Antibody Fv replacements against a phage tail assembly chaperone

An aspartate sits in a target loop, just ahead of a helix that opens with proline and methionine. It belongs to a phage tail assembly chaperone from Anaerobutyricum hallii, of which this sequence may be one domain. All structures and binding effects here are computed predictions, and none is measured.

Target: MNLVEKLLSIDKTTLTEEITEKYESCNMKKWTGDGTIIIRRIRDRKKTDIQSMCLDFNKGKYNGQLFESKLMTLVEGIVQPSLKDESLIEHFGAGDPMGLAELLFNGEIDDIADAIEEVGKKENIEETVKN

Starting Fv: VH: QVQLQESGPGLVAPSQSLSITCTVSGFSLTGYRLNWVRQPPGKGLEWLGMILVSGKAYYNSALKSRLSISKDNSKSQVFLKMNSLHTDDTARYYCARLEFFDEAYWGQGTTVTVSS VL: DIVLTQSPASLSASVGETVTITCRASGNIGFQLAWYQQKQGKSPQLLVYYVFFLADGVPSRFSGSGSGTQYSLKINSLQPDDFGSYYCQHLDLISTFGGGTKLEIK

The two are predicted to dock like this:
């Protein structure tokens, strides 16, 4: 059966299933005793929207919009705990989801953003699904 | 399905008080803040206030002395009260779940007319 | 409270043109700015959140930009369905809307 025939047998909702994996957060381990968070692959259009924050370089700020793009990567890419949780935002006085990301994951923002970028890449797909 | 529906008095006399109820479904008020917004006929949107998940409320500074927002989580209801009504308070009143994020949900609004 | 000043208050443009609507904040609001579209007789609908990000279902001919106190909504290749009113919003504990921009297609 060729690839076209295989694709015709797939329901459209299958194409929208999330690809997720576990990530071990040092901060979550330190604060709660359980370091496991769930991260996901960000859909390409949303990732492009996040990248557009970096392209607005004209104000002379070197890393300000780059840093915010990493925070948005965490906001979109972390499934558990949800950084959109209003109880957490209120509890920590974070102001918004990006503020919560910065507060909870300070010191590992780059590492988590990199891990989110790698979710679902071919070399890791079978291991991710099994977990 | 997320839904919000406002219920209000329609016509109210000047100097009286306005009470509007927002009934929500498809989500819990223990997880989301809720906003009140009004729009006078032919005019723009005016934010009135918001209630946090904790029940703490914040108000438009120009209207704060006349406004009260409260909720009953068990009934899935948020309440707006406005005292000392003027004809300028004639507007369509909305409740809305406004997020920093890619979703916003508005009720259809309820029209309140302040007239003798 | 933050004051949002929108300009222009009204705008006429032809189908196929590109237009830009601006929103100026009285203080630094960072990325806490959204854009809404409102059609006559309807509730507002979210177009853009966090300055840059399109809400689900919003065509890519819409784009948001800005930082600090100056923000813009750009609409490329205007379509007949784009006419209506547009509002910027700063969303925080105390929130505000801009005065609105009425877009008429000519």
């Amino acid at each position: 059966m060729n690839l076209v025939e295989k694709l015709l047998s797939i329901d459209k909702t299958t194409l929208t299933e999330e690809i997720t994996e576990k990530y071990e957060s040092c901060n979550m381990k330190k604060w709660t005793g359980d370091g496991t968070i769930i991260i996901r692959r960000i859909r390409d259009r949303k990732k492009t929207d996040i990248q557009s924050m970096c392209l607005d370089f004209n104000k002379g700020k070197y890393n300000g919009q780059l840093f915010e793009s990493k925070l948005m990567t965490l906001v979109e890419g972390i499934v558990q705990p949800s950084l959109k949780d209003e109880s957490l935002i209120e509890h920590f006085g974070a102001g918004d989801p990006m503020g919560l990301a910065e507060l909870l994951f300070n010191g590992e923002i780059d590492d988590i953003a990199d891990a989110i970028e790698e979710v679902g890449k071919k070399e890791n797909i079978e291991e991710t699904v099994k977990n | 399905q997320v839904q919000l529906q406002e219920s209000g008095p329609g016509l109210v006399a000047p100097s009286q008080s306005l009470s509007i109820t927002c009934t929500v479904s498809g989500f819990s008020l223990t997880g989301y803040r809720l906003n009140w917004v009004r729009q006078p006929p032919g005019k723009g949107l005016e934010w009135l206030g918001m209630i946090l998940v904790s029940g703490k409320a914040y108000y438009n500074s120009a209207l704060k002395s006349r406004l009260s927002i409260s909720k009953d989580n068990s009934k899935s209801q948020v309440f707006l009260k406005m005292n000392s009504l003027h004809t300028d308070d004639t507007a369509r009143y909305y409740c809305a779940r406004l997020e920093f994020f890619d979703e916003a949900y508005w009720g259809q609004g309820t029209t309140v007319t302040v007239s003798s | 409270d933050i004051v949002l000043t929108q300009s222009p208050a009204s705008l006429s443009a032809s189908v196929g043109e590109t237009v830009t609507i601006t929103c100026r904040a009285s203080g630094n609001i960072g990325f806490q700015l959204a854009w809404y579209q409102q059609k006559q007789g309807k509730s507002p609908q979210l177009l853009v959140y966090y300055v840059f990000f399109l809400a689900d279902g919003v065509p890519s001919r819409f784009s948001g930009s800005g930082s600090g106190t100056q923000y813009s909504l750009k609409i490329n290749s205007l379509q007949p369905d784009d006419f209506g009113s547009y509002y910027c919003q700063h969303l925080d504990l105390i929130s505000t809307f801009g005065g609105g921009t009425k877009l008429e297609i000519k």

Binder residues carry HC (heavy chain) or LC (light chain), and unprefixed residues are the target's. Numbering is sequential along each chain. Initially, LC Tyr50 and LC Gln32 hydrogen-bond to that aspartate, Asp96, while HC Arg33 pairs with Glu86. Each mutant is built on and compared with the incumbent, the best design so far.

HC Val53His + HC Phe101Tyr + LC Tyr50Trp is computed to be strongly unfavorable. The original residues touch Glu86, the Met72/Val75/Lys84 patch and Met72/Asp96/Met98, respectively. All three side chains grow, so crowding is possible, but the mutant yields no reliable pose to assign blame.

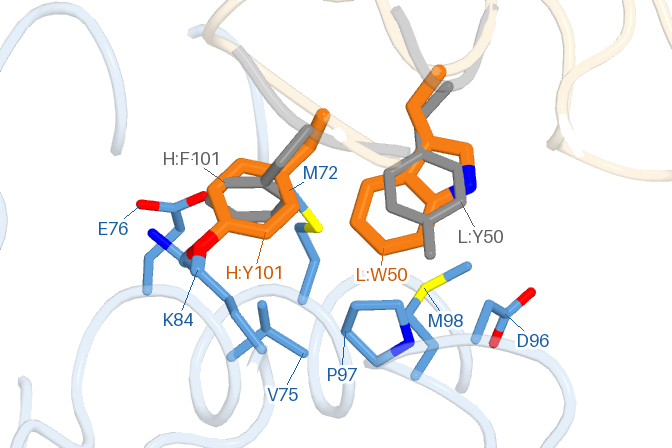
HC Phe101Tyr and LC Tyr50Trp near Met72, Lys84 and Asp96, with old side chains gray, new ones orange and target residues blue. The close-ups each come from a single predicted structure, whose polar contacts are dashed; a bond that most other predictions lack is treated as absent in the text.

LC Phe53Met is predicted to boost binding and becomes the incumbent. This CDR-L2 side chain keeps Asp49, Ile50 and Met72, trading contact with Met53 for Lys46. Neighbors gain hydrogen bonds: LC Tyr49 to Glu76, LC Tyr50 to the Met98 backbone, and the LC Leu54 backbone to Asp49. A flexible chain may let the loop settle against these helices better than a ring does.

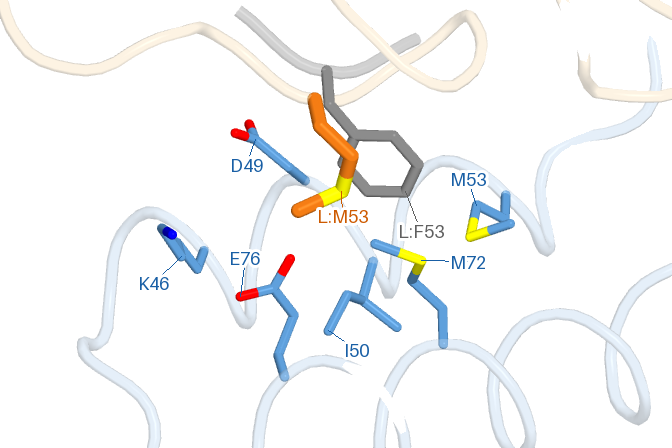
LC Phe53Met with Lys46, Asp49, Ile50 and Met72.

HC Phe100Asp + LC Tyr50Val is predicted to diminish binding sharply. It removes the rings lying against Asp96/Pro97 and Met72/Met98, and no dependable pose emerges. A new carboxylate near Asp96 could add repulsion to the lost packing.

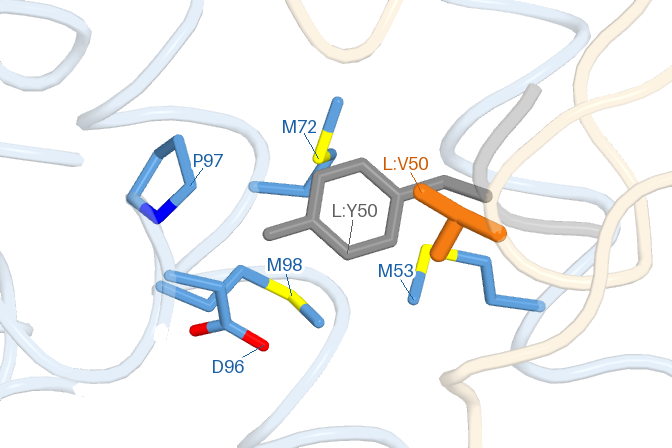
LC Tyr50Val with Met72, Asp96 and Met98.

LC Tyr50Met alone is computed to be unfavorable. Methionine still meets Met72 and Met98, but loses the packing on Asp96 and the hydroxyl's hydrogen bonds. Hydrophobic character alone seems insufficient here.

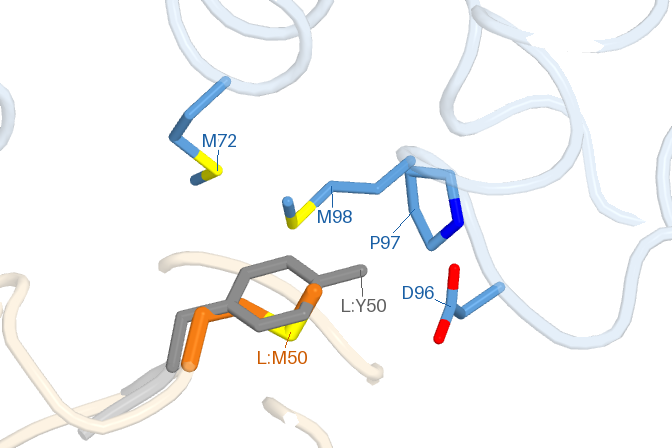
LC Tyr50Met with Met72, Asp96 and Met98.

For LC Met53Leu, the prediction is greatly diminished binding. Leucine retains Asp49, Ile50 and Met72 but misses Lys46. The hydrogen bonds from LC Gln32 to Asp96 and LC Tyr49 to Glu76 disappear, as does LC Tyr50 packing on Asp96, although the HC Thr30 backbone bonds to Ser87. The shorter, branched side chain may shift how the whole LC sits.

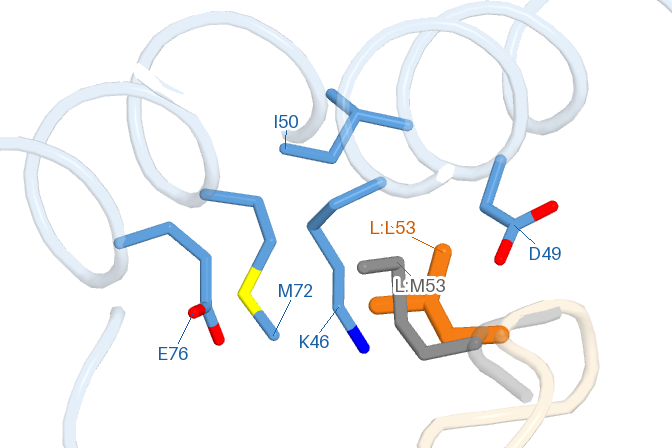
LC Met53Leu with Lys46, Asp49, Ile50 and Met72.

HC Phe101Thr + LC Leu54Ser is computed to be favorable, and both replacements carry forward. In the incumbent, the CDR-H3 phenylalanine packs only on Lys84, which threonine also does. Serine keeps the backbone bond to Asp49 and adds a hydrogen bond to Arg45, while the HC Val53 backbone gains one to Glu90. Small polar residues plausibly suit these charged surroundings, though neither replacement is isolated.

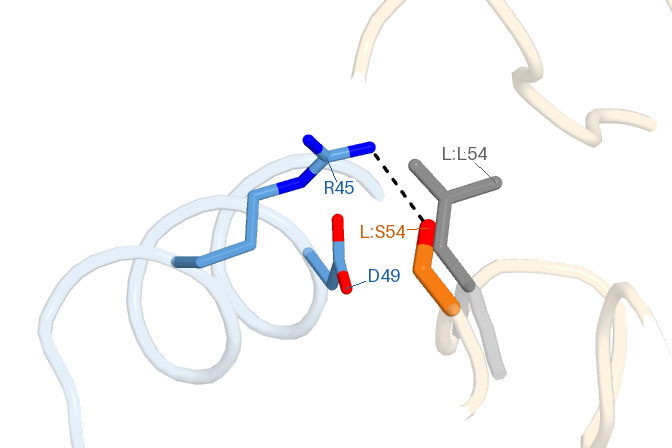
LC Leu54Ser with Arg45 and Asp49.

LC Tyr50Phe leaves predicted binding about the same, so tyrosine stays. The hydrogen bonds to Asp96 and Met98 go, but the ring keeps its packing and adds Pro97. The ring appears to matter more than the hydroxyl.

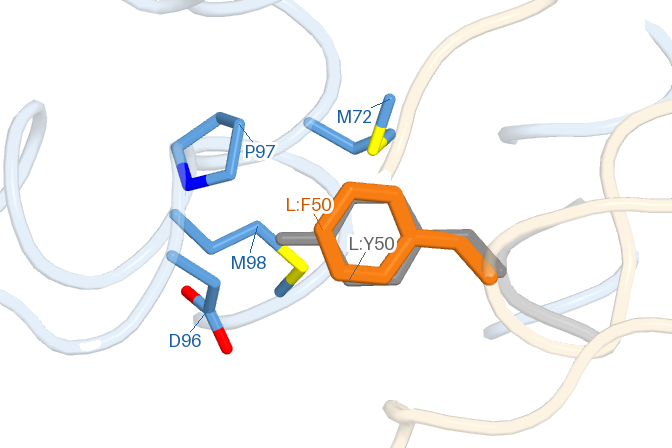
LC Tyr50Phe with Met72, Asp96, Pro97 and Met98.

HC Gly31Ser + HC Leu52Lys is computed to be neutral and is not kept. Where glycine only grazes Glu86 and Ser87, serine forms a backbone-to-backbone bond with Glu86. Lysine rests on Glu90 as leucine does, without a salt bridge. Losing the LC Gln32 bond to Asp96 may offset any gain.

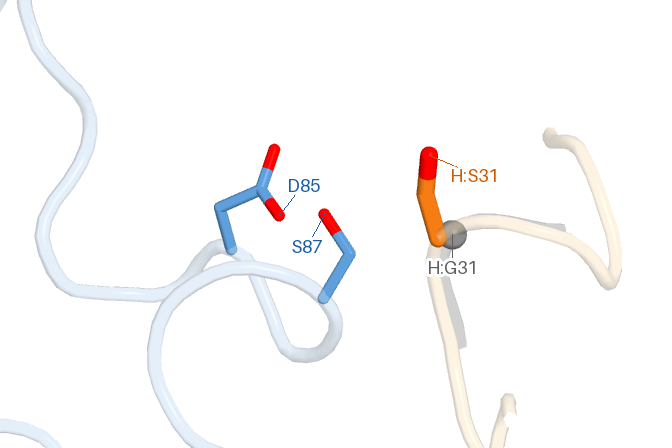
HC Gly31Ser with Asp85 and Ser87.

LC Tyr50Val, by itself, is predicted to diminish binding. Valine reaches only Met72, giving up Asp96 and Met98, and new LC Phe31 packing on Met98 apparently cannot compensate. As with methionine, the missing ring is the likely cost.

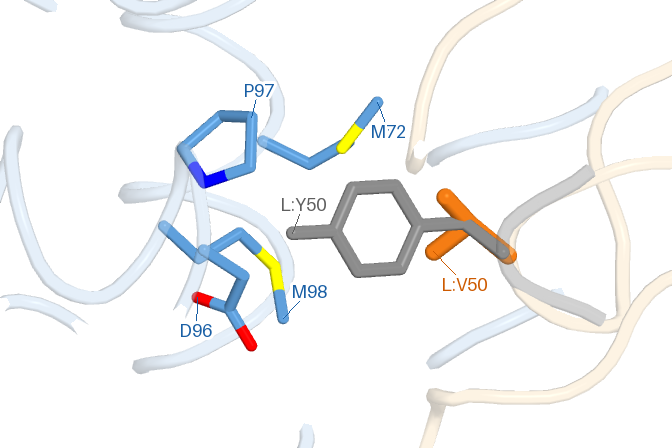
LC Tyr50Val with Met72, Asp96 and Met98.

The computed effect of HC Phe100Val + HC Asp102Tyr is unfavorable. Valine loses phenylalanine's hold on Asp96 and Pro97. Tyrosine merely packs on Lys84, where aspartate forms salt bridges with Lys46 and Lys84 despite lying near Glu76. LC Gln32 also releases Asp96. Either CDR-H3 replacement could be responsible.

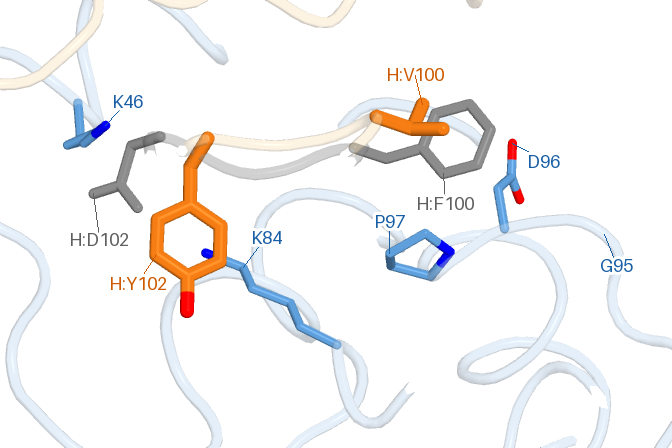
HC Phe100Val and HC Asp102Tyr with Lys46, Lys84, Asp96 and Pro97.

HC Glu99Asp + HC Phe100Arg + LC Gln32Lys makes little predicted difference, and the incumbent stands. Arginine gives up Pro97 but keeps Asp96, pairs with Glu86 and bonds to the Gly95 backbone. Lysine only brushes Asp96, losing glutamine's hydrogen bond, and the new aspartate, replacing a residue without steady contact, hardly reaches Glu86. Gains and losses may cancel.

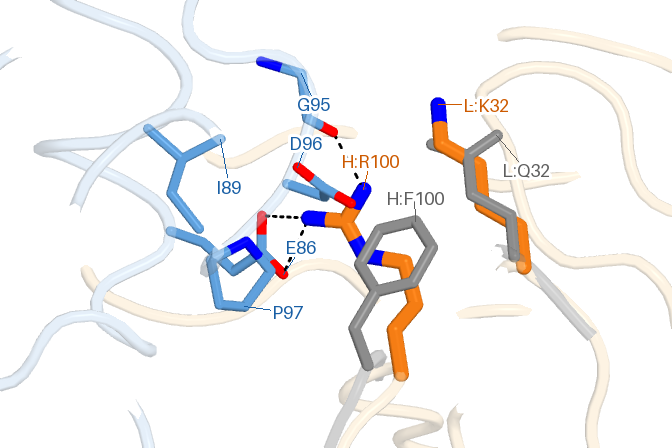
HC Phe100Arg and LC Gln32Lys with Glu86, Gly95, Asp96 and Pro97.

HC Phe100Lys + HC Thr101Val + LC Tyr50Phe is computed to be highly unfavorable. Lysine, like arginine, leaves Pro97 and reaches Gly95 and Asp96, but makes no bridge to Glu86. Valine adds Pro97 to the Lys84 contact, and phenylalanine again lacks tyrosine's hydrogen bonds. Since LC Tyr50Phe alone is neutral, suspicion falls on the HC pair or the combination, though the contacts do not explain so large a drop.

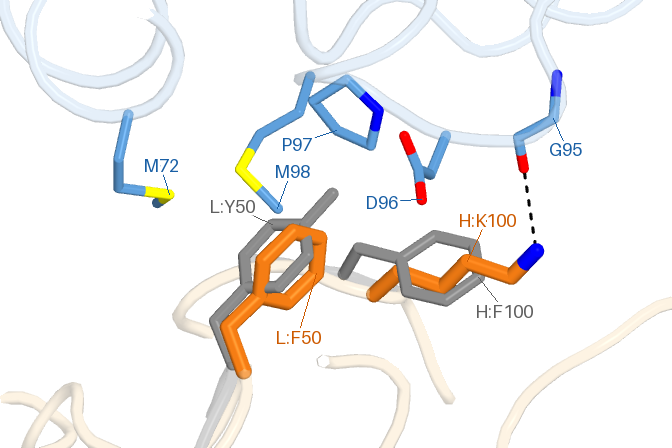
LC Tyr50Phe and HC Phe100Lys with Gly95, Asp96, Pro97 and Met98.

Predicted binding diminishes with HC Arg33Leu + LC Tyr50Phe. Leucine still touches Glu86 but cannot form arginine's salt bridge, and HC Glu99 now lies close to that like charge. Phenylalanine packs as it does in the neutral single mutant, which points to the lost CDR-H1 charge.

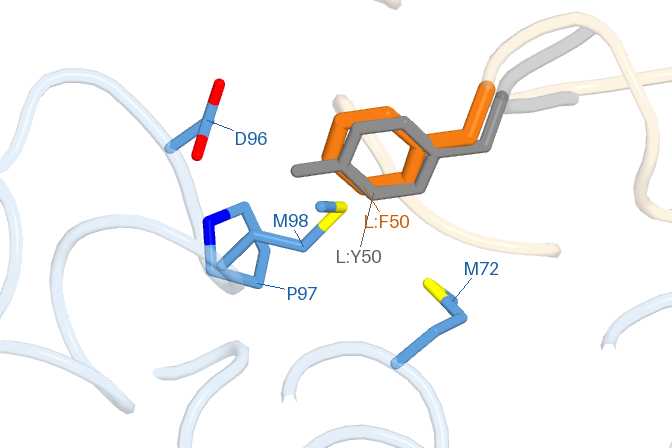
LC Tyr50Phe with Met72, Asp96, Pro97 and Met98.

HC Gly31Ser + LC Gln32Lys + LC Phe52Leu is predicted to boost binding, making it the incumbent. Serine, like glycine, only skims Glu86 and Ser87, and lysine exchanges a hydrogen bond to Asp96 for packing. Leucine keeps Met53 and gains Asp49, leaving Ser52, Asp56 and Phe57. The first two replacements also occur in neutral mutants, hinting at a role for the smaller CDR-L2 residue, but the contacts offer no clear explanation.

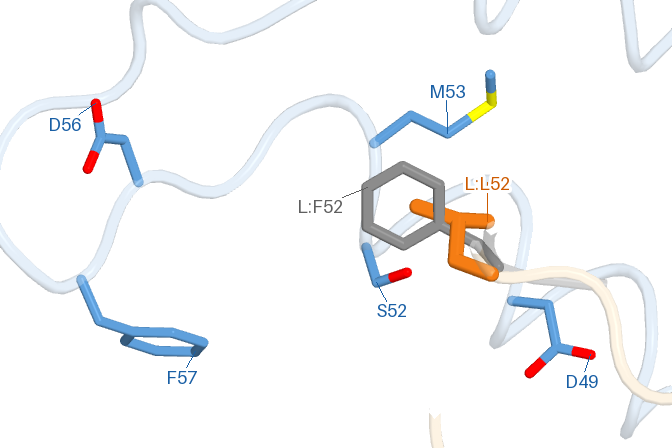
LC Phe52Leu with Asp49, Ser52, Met53, Asp56 and Phe57.

HC Ser54Lys + LC Lys32Arg + LC Leu52Arg + LC Ser54Tyr is computed to be unfavorable. The arginines gain salt bridges, LC Arg32 with Asp96 and LC Arg52 with Asp56. However, lysine loses serine's side-chain bond to Glu90, tyrosine packs on Asp49 without the former backbone bond, and LC Met53 leaves Glu76. The new charge pairs may not repay the disturbed fit.

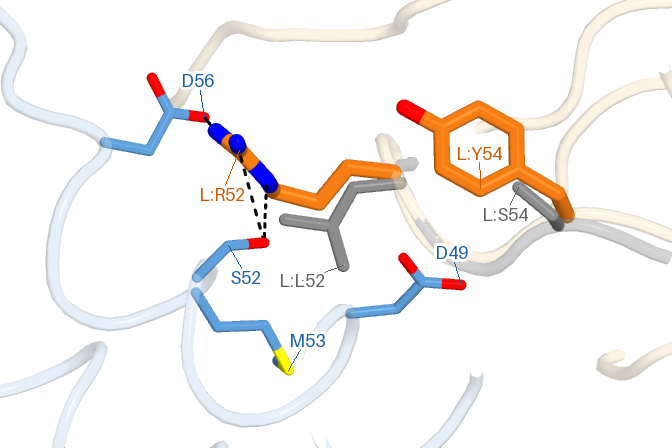
LC Leu52Arg and LC Ser54Tyr with Asp49, Ser52, Met53 and Asp56.

HC Leu52Lys + HC Val53Leu + LC Val51Ala + LC Leu52His is computed to be favorable and takes over as incumbent. Lysine preserves packing on Glu90. Leucine extends valine's Glu86 contact to Ser87 and Glu90 and keeps the backbone bond, although HC Ser54 loses its bonds to Glu90. Histidine leaves Asp49, keeps Met53 and hydrogen-bonds to Ser52, while LC position 51 has no steady contact before or after. LC Tyr50 gains Pro97. Broader helix coverage and the new polar contact may both help, but credit cannot be divided.

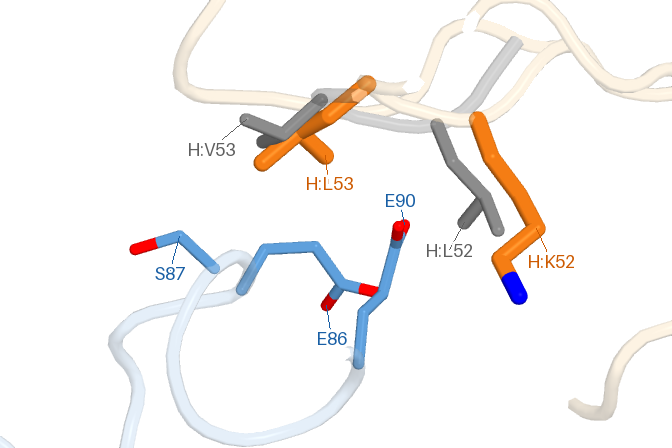
HC Val53Leu and HC Leu52Lys with Glu86, Ser87 and Glu90.

This mutant is the best overall, with a confidently modelled interface and far better predicted binding than the start.

Final Fv: VH: QVQLQESGPGLVAPSQSLSITCTVSGFSLTSYRLNWVRQPPGKGLEWLGMIKLSGKAYYNSALKSRLSISKDNSKSQVFLKMNSLHTDDTARYYCARLEFTDEAYWGQGTTVTVSS VL: DIVLTQSPASLSASVGETVTITCRASGNIGFKLAWYQQKQGKSPQLLVYYAHMSADGVPSRFSGSGSGTQYSLKINSLQPDDFGSYYCQHLDLISTFGGGTKLEIK

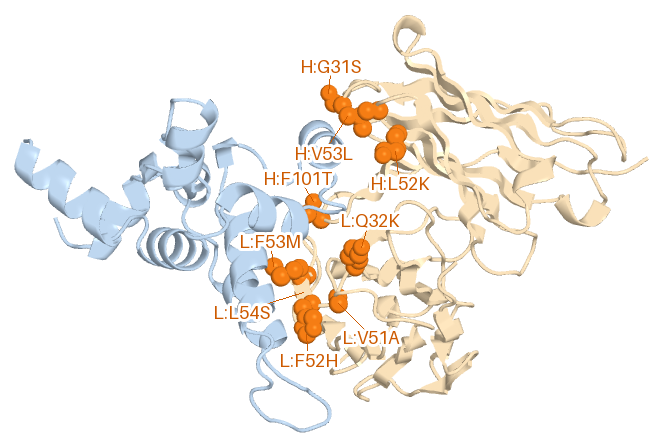
The final complex, with the target pale blue, the binder pale orange and side chains that differ from the start as orange spheres.

The predictions favor a tyrosine or phenylalanine ring at LC 50 against Met72 and Asp96 through Met98, and flexible methionine at LC 53 against Lys46, Asp49, Ile50 and Met72. They support complementary charges at HC Arg33, facing Glu86, and, less certainly, HC Asp102, facing Lys46 and Lys84. Phenylalanine suits HC 100 over Asp96 and Pro97, with arginine tolerated in one combination. Favored only in combinations are small polar residues at HC 101 and LC 54, leucine at HC 53, and leucine or histidine at LC 52. The replacements to avoid are tested aliphatic residues at LC 50, leucine at LC 53, and probably anything that removes the Glu86 salt bridge. Additional salt bridges do not by themselves ensure better predicted binding.